# A minibinder for a Polyangiaceae universal stress protein

The starting design, a minibinder of 67 residues, has this sequence: SEEEVRRLLEERAERMKELLEANGFKDVDVEVHYFPDDDDEEEDEDEYAHPYRILIDVDAPSKEENQ

Its target is a universal stress protein from Polyangiaceae, possibly a single domain of it: MAFQKILVPIDFEETSQRALESALELATKLGAKVTVVHVYSLPVYNFPDGSYIPTSELAESVQQGAQKQLDAFVEAQRARGVTLDAVLREGRSADEICRTAKEISADLIVMGTHGRGAIGRVLLGSVAVGVLRHAEVPVMTVRATDT

Co-folded model of the target and the binder:
Amino acid sequence: MAFQKILVPIDFEETSQRALESALELATKLGAKVTVVHVYSLPVYNFPDGSYIPTSELAESVQQGAQKQLDAFVEAQRARGVTLDAVLREGRSADEICRTAKEISADLIVMGTHGRGAIGRVLLGSVAVGVLRHAEVPVMTVRATDT
Amino acid sequence: SEEEVRRLLEERAERMKELLEANGFKDVDVEVHYFPDDDDEEEDEDEYAHPYRILIDVDAPSKEENQ
């Protein structure tokens, strides 16, 4: 069974962009489509009970900034000949990534990692562990090249 | 059976490893991870309802050698 719909979480940092390049290479060879998802969070104040409710103006501003960043990213890919679908979500990264994978019927999630630990085991961050725990499809992690 | 489900997932993971290696990915590791549920009322007779997950870990393709 070949992968046909690949979801790539993007935080615009190098690790996630390298994961995207690996996903695009795979997609080209398999004839798959690639969707990127960016998950942003609203600012959190420390109230005595740890709760936070942003104003609607703040929430709108954060959303617009995240959307603009995602749009610029997609346009940069378009300019080099890469066409992507893109989804913007708000919330906890692992939850929203898995929810998005279900909504688009993704059959593979591709994420970046920081590489392996000293003993050669994959070092999964908390987002990647959360995605793997809850995803109903395989998760591919792409190790960063040492820099 | 649980043994059969794990074996089938390991076979799927190995086929995915072969696919990735054939498409230029290097140092491909595949693992079948176990995530048991504490509040699990699902019975494990069904191949599709299981606590196993497939993790595939690869090196990023080298950009310096490509261009």

All structures and changes in binding described here are computed, and none is measured in the laboratory.

The binder lays its second strand alongside a target strand, with binder I54, I56 and V58 forming backbone hydrogen bonds to target V139, T141 and R143. Its first helix rests against target F3, L26, K29, L30 and P138. Binder H33, F35, R53 and L55 gather around target L132, while binder D27, D29, D57 and D59 form salt bridges with target R143. Each mutant is made from the best binder so far, called the reference, and compared with it.

1. The first change is M to I at position 16, where the methionine reaches from the helix to target F3 and P138. In the prediction, this appears to improve binding, and the mutant becomes the reference. The isoleucine keeps the contact with F3, while binder R12 takes over at P138. A shorter, less flexible hydrophobic side chain may let the helix settle more closely.

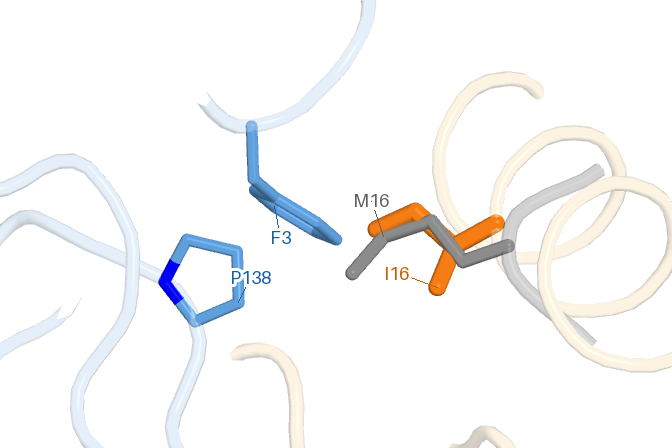
M to I at position 16 beside target F3 and P138, with the old side chain gray, the new one orange and target residues blue. These views use one predicted model apiece and draw its polar contacts as dashes; the text counts only contacts that most of the models share.

2. R to W at position 53 replaces a second-strand arginine that lies against target L132 and hydrogen-bonds to the backbone of target L132, R133 and A135. What this mutant does to predicted binding is reduce it sharply. The tryptophan still meets L132, but the hydrogen bonds vanish, and binder H33 and F35 lose touch with that leucine. The rigid indole probably cannot replace arginine's fan of donors, and may crowd its neighbors.

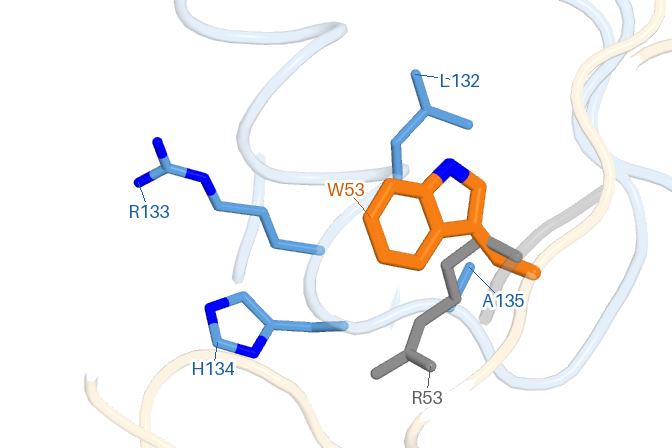
R to W at position 53, with target L132, R133, H134 and A135.

3. E to W at position 42 alters a loop residue with no lasting hold on the target. Following this change, the modelled complex is about equally stable, and the reference stands. The tryptophan finds no partner either, although salt bridges from binder D27 to target R143 and binder D57 to target R116 lapse. A large hydrophobic surface presumably offers little with nothing to cover.

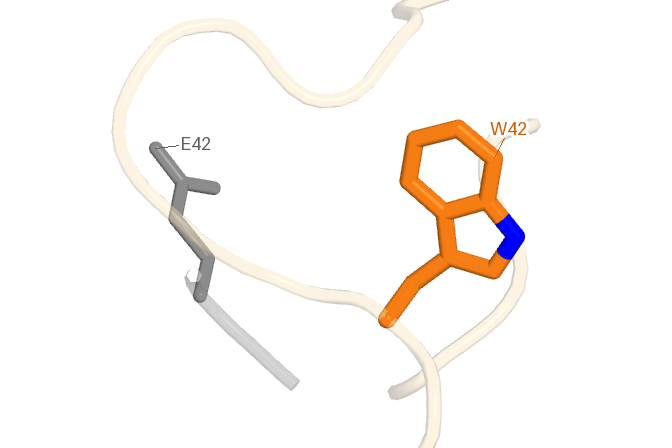
E to W at position 42, with the old binder laid onto the new pose and no target residue near enough to draw.

4. This mutant combines A to P at position 60 with P to Y at position 61, just beyond the second strand. The alanine touches target R18 and pairs with the backbone of target R143, while the old proline grazes target S22 and E25. Put simply, the pair is predicted to make the binder stick more tightly, and both changes enter the reference. P60 gives up the backbone bond, as proline has no amide hydrogen, but nestles among target R18, V142, R143 and T145. Y61 lies across target S22, E25 and K29, hydrogen-bonding to K29 and, through its backbone, to S22. The broader footprint probably explains the gain, though neither change can be credited alone.

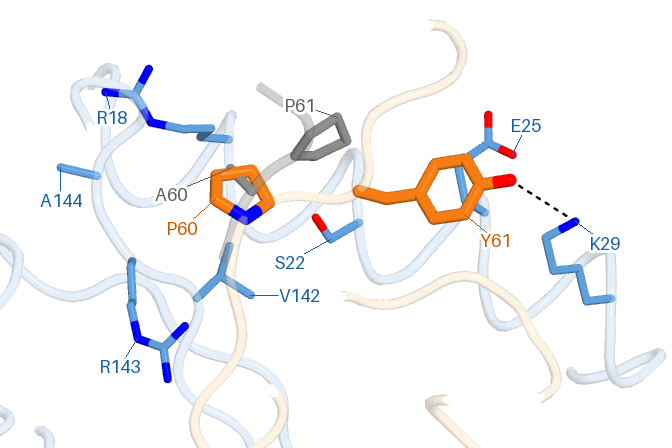
A to P at position 60 and P to Y at position 61, with target R18, S22, E25, K29, V142 and R143.

5. I to L at position 56 alters a strand residue that covers target M140 and shares backbone hydrogen bonds with target V139 and T141. Carrying leucine, the binder is expected to be hardly different from the reference, which keeps isoleucine. The same contacts persist, suggesting that either aliphatic shape serves here.

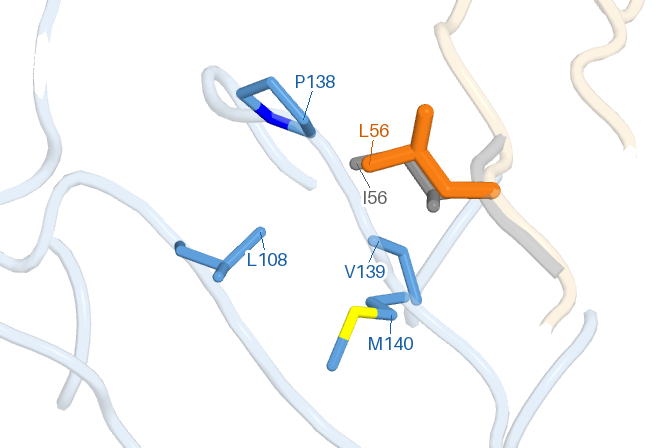
I to L at position 56, with target L108, P138, V139 and M140.

6. R to K at position 53 is paired with I to L at position 56. The arginine bonds to the backbone of target L132, R133 and A135, and the isoleucine rests on target M140. Under these changes, computed affinity scarcely moves, and neither is kept. The lysine retains the bonds to R133 and A135, and the leucine preserves strand pairing. Another long, positive donor seems able to do most of arginine's work.

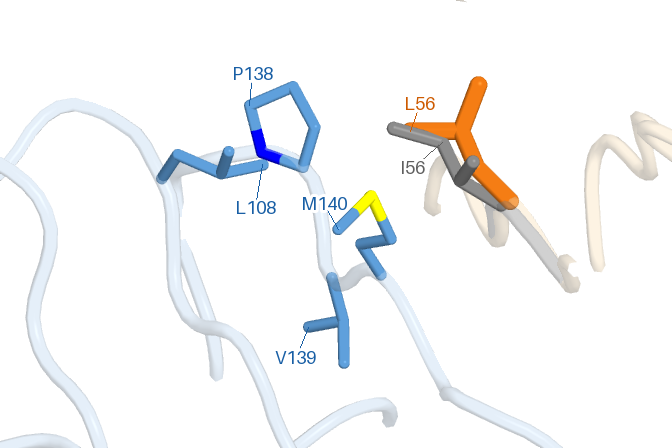
I to L at position 56 in the double mutant, with target L108, P138, V139 and M140.

7. D to N at position 27 neutralizes a loop residue whose backbone hydrogen-bonds to target R143. The change appears to impair modelled binding and is dropped. The asparagine loses that contact, and R143 also loses its salt bridge to binder D29 and its bond to the backbone of binder D57. The negative charge may help hold the arginine within the whole acidic cluster.

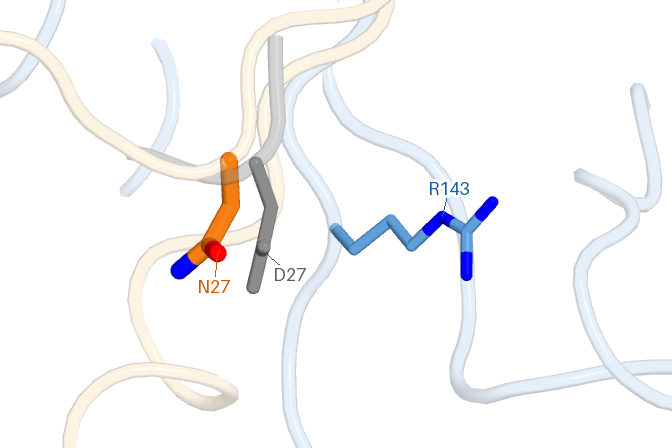
D to N at position 27, with target R143.

8. D to T at position 57 replaces a strand aspartate that forms a salt bridge with target R143, hydrogen-bonds to target T141 and touches target V122. What the mutant does to predicted binding, relative to the reference, is reduce it. The threonine keeps only V122, and binder D27 and D29 also release R143. Although threonine generally suits strands, this site seems to need the carboxylate.

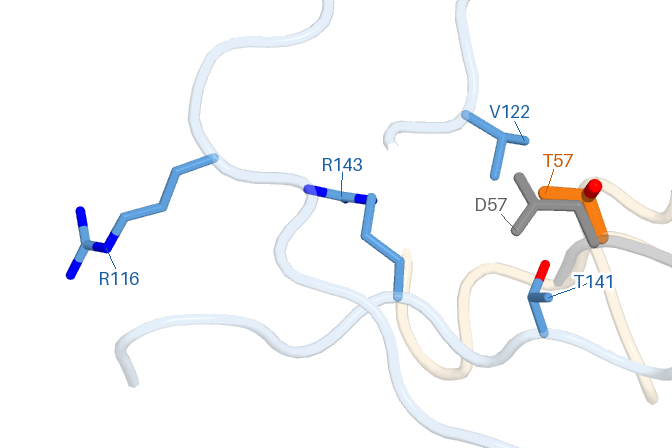
D to T at position 57, with target R116, V122, T141 and R143.

9. D to E at position 29 lengthens a first-strand side chain that is salt-bridged to target R143. Following this change, the complex is predicted to be about as stable as before, and the aspartate stays. The glutamate only brushes target A118 and R143. This particular bridge therefore seems dispensable, at least while the negative charge remains nearby.

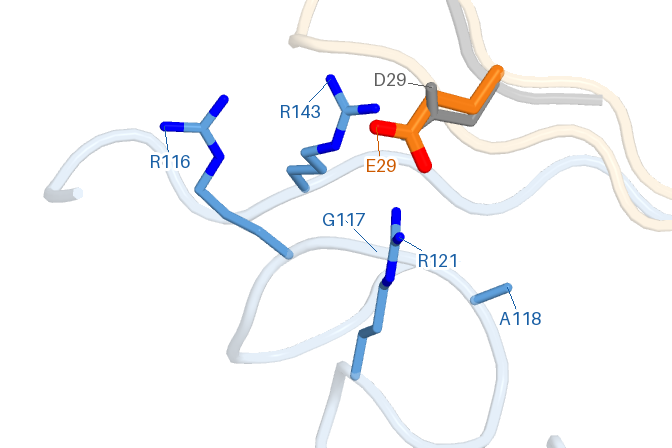
D to E at position 29, with target R116, G117, A118, R121 and R143.

10. D to G at position 40 removes a side chain in the acidic loop that has no settled contact with the target. Put simply, the change makes the modelled binder stick less tightly. The glycine has no partner either, and binder Y61 loses its hydrogen bond to target K29. Local contacts do not explain the result, though added loop flexibility might contribute.

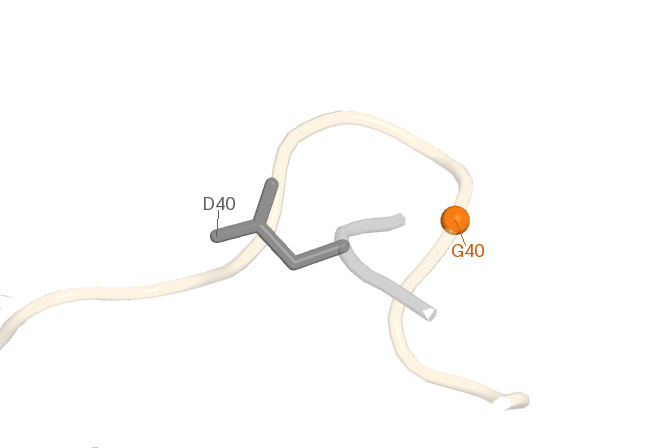
D to G at position 40, with the old binder laid onto the new pose and no target residue near enough to draw.

11. F to Y at position 25 comes with F to M at position 35. Both phenylalanines sit in loops, the first against target S22 and L26, the second against target L132 and R133. Carrying both changes, the binder is predicted to be much weaker than the reference. Y25 keeps only L26, M35 keeps both partners, and binder D27 and D29 let go of target R143. An awkwardly buried hydroxyl or the missing aromatic ring could be responsible, but their effects cannot be separated.

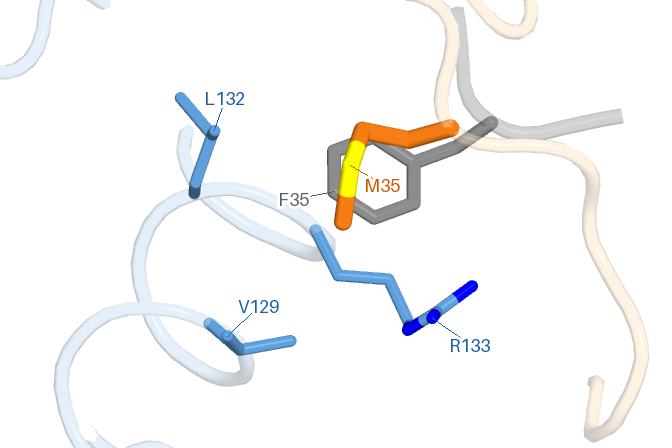
F to M at position 35, with target V129, L132 and R133.

12. I to F at position 16 and I to H at position 56 replace the helix contact with target F3 and the strand contact with target M140. Together they appear to impair predicted binding severely. The mutant cannot be placed reliably on the target, so its contacts are unknown. Extra bulk at 16, a polar ring at 56, or both may disrupt the hydrophobic fit.

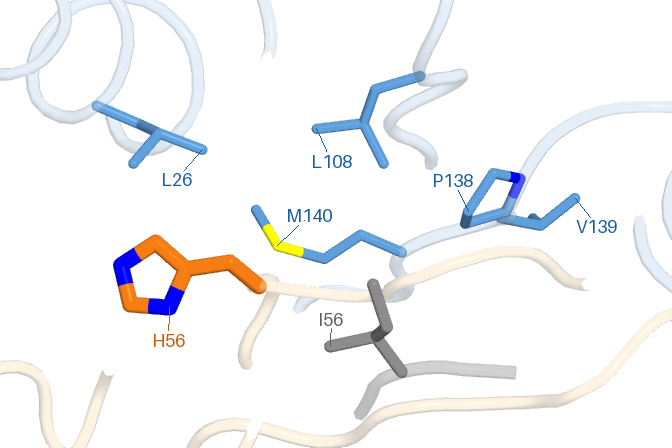
I to H at position 56, with the mutant laid onto the earlier design's pose beside target L26, L108, P138, V139 and M140.

13. I to Y at position 54 accompanies V to E at position 58. Both old residues pair with the target strand, the isoleucine touching target P138 and the valine target M140 and V142. What this mutant does to computed binding is reduce it greatly. The binder sits differently, and neither new residue engages the target consistently. Burying a charge against hydrophobic residues is a plausible cause, although the larger tyrosine may also interfere.

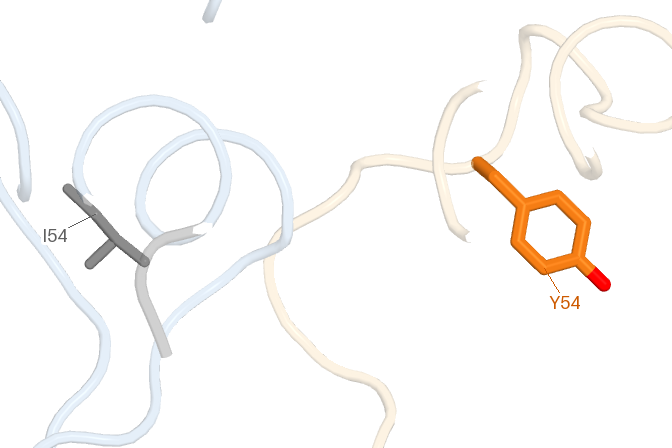
I to Y at position 54, with the old binder laid onto the new pose and no target residue near enough to draw.

14. R to D at position 53 reverses the charge of the side chain bonded to the backbone of target L132, R133 and A135. Following this change, the predicted complex is far less stable. The aspartate merely skims target L132, A135 and nearby residues, forming none of those bonds. Carbonyl oxygens at the end of a target helix probably favor a positive donor and repel a carboxylate.

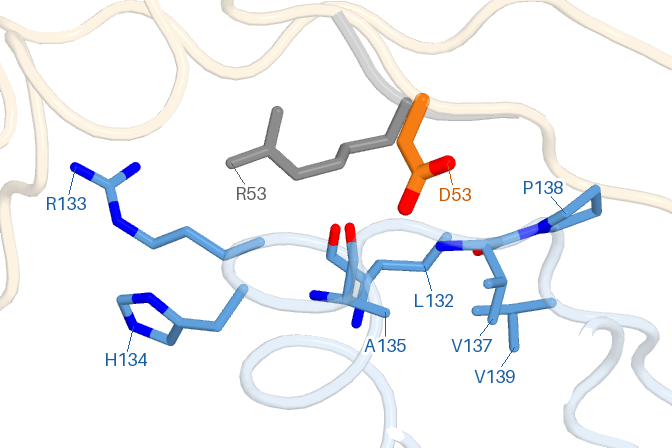
R to D at position 53, with target L132, R133, A135, V137, P138 and V139.

15. R to Q at position 12 shortens the helix residue that leans on target P138. Under this change, predicted affinity moves downward. The glutamine makes no lasting contact, and the rest of the interface is unchanged. Arginine's length probably lets it reach the proline ring where glutamine falls short.

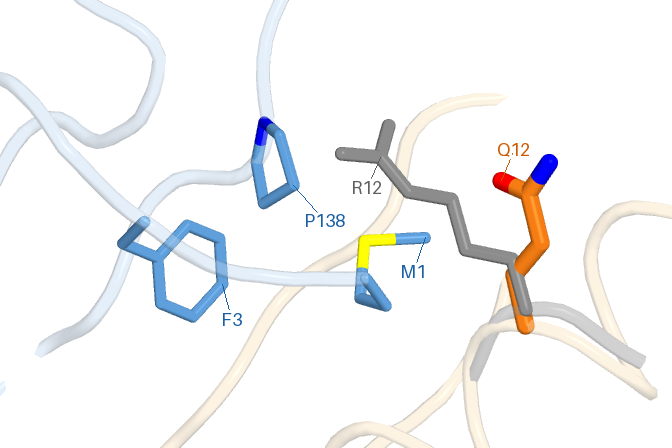
R to Q at position 12, with target M1, F3 and P138.

16. D to N at position 27 is joined by R to K at position 53, altering residues that bond to target R143 and to the backbone around target R133, respectively. The pair appears to impair modelled binding greatly. The lysine again bonds to target R133 and A135, while binder N27 and D29 lose R143, and a new salt bridge joins binder D38 to R133. The loss exceeds that from asparagine alone, suggesting that lysine is a poorer substitute once the acidic cluster is weakened.

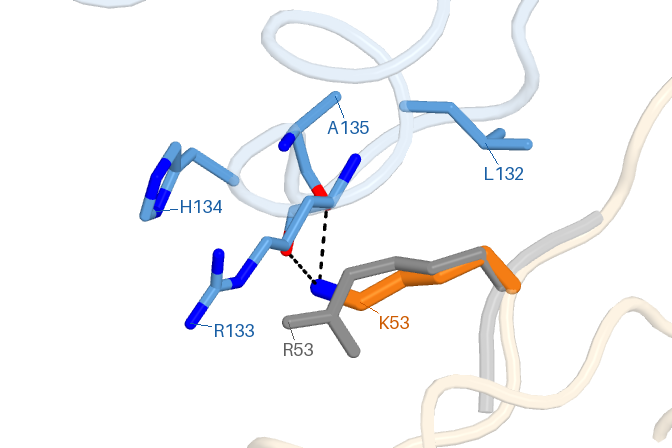
R to K at position 53, with target L132, R133, H134 and A135.

17. D to E at position 29 and D to T at position 57 alter two salt-bridge partners of target R143. Carrying them, the binder is expected to be weaker than the reference. E29 has no stable partner, and T57 only grazes target V122 and T141. Given the single mutants, the missing carboxylate at 57 is the likelier cause, and the longer acid at 29 does not make up for it.

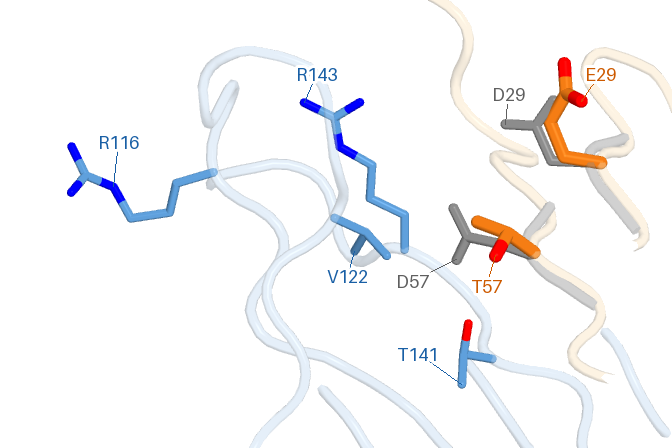
D to T at position 57 and D to E at position 29, with target R116, V122, T141 and R143.

18. D to G at position 46 is combined with I to L at position 56. The loop aspartate lies near the like charge of target E136, and the isoleucine covers target M140. Under these changes, computed affinity stays about level, and neither is kept. The charge pairing disappears, the leucine maintains the strand contacts, and binder F35 gains target V129. The repulsion may be weak, or its relief offset by a looser loop.

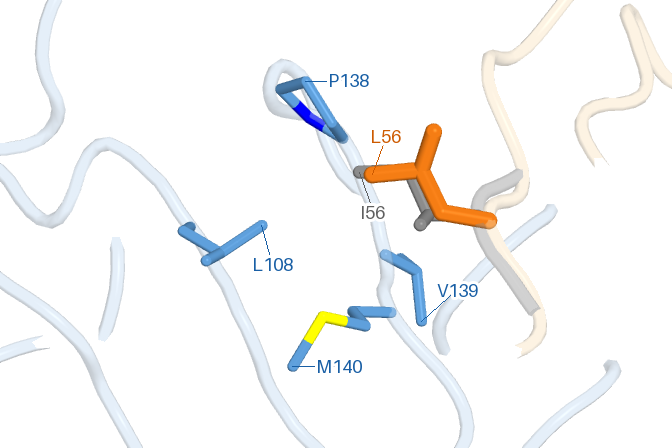
I to L at position 56, shown against target L108, P138, V139 and M140.

The best design overall is mutant 4, carrying M to I at position 16, A to P at position 60 and P to Y at position 61. It is predicted to bind far better than the starting design, and its interface is modelled with confidence.

Its sequence is: SEEEVRRLLEERAERIKELLEANGFKDVDVEVHYFPDDDDEEEDEDEYAHPYRILIDVDPYSKEENQ

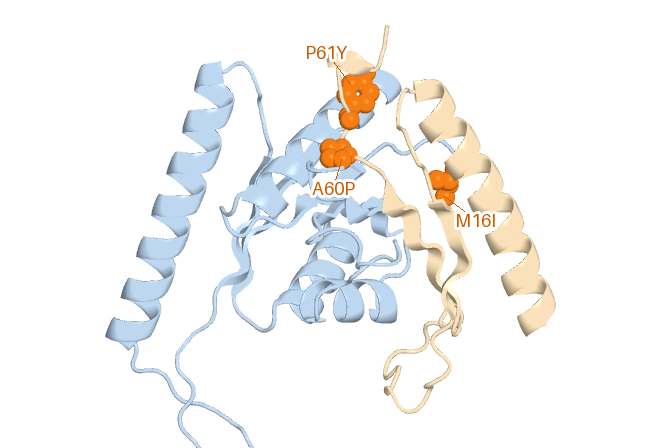
The whole final complex, with the target pale blue, the binder pale orange and side chains that differ from the start as orange spheres.

The predictions favor a binder whose strand pairs with target V139 to R143 and presents aliphatic side chains at positions 54, 56 and 58, with isoleucine or leucine at 56. Position 53 calls for a long, positive hydrogen-bond donor, most dependably arginine, facing the target backbone from L132 to A135. Target R143 is best met by aspartates at binder positions 27 and 57, while 29 accepts either acid. At the margins, the favored binder has R12 on target P138, I16 on target F3, and the P60 and Y61 pair reaching the target helix from R18 to K29.

The predictions disfavor tryptophan or aspartate at 53, neutral replacements at 27 or 57, glutamine at 12 and glycine at 40, even though that last position lies away from the target. They also argue against the paired changes that disturb the phenylalanines at 25 and 35, or that bring bulk to 16 or 54 together with polarity to 56 or 58.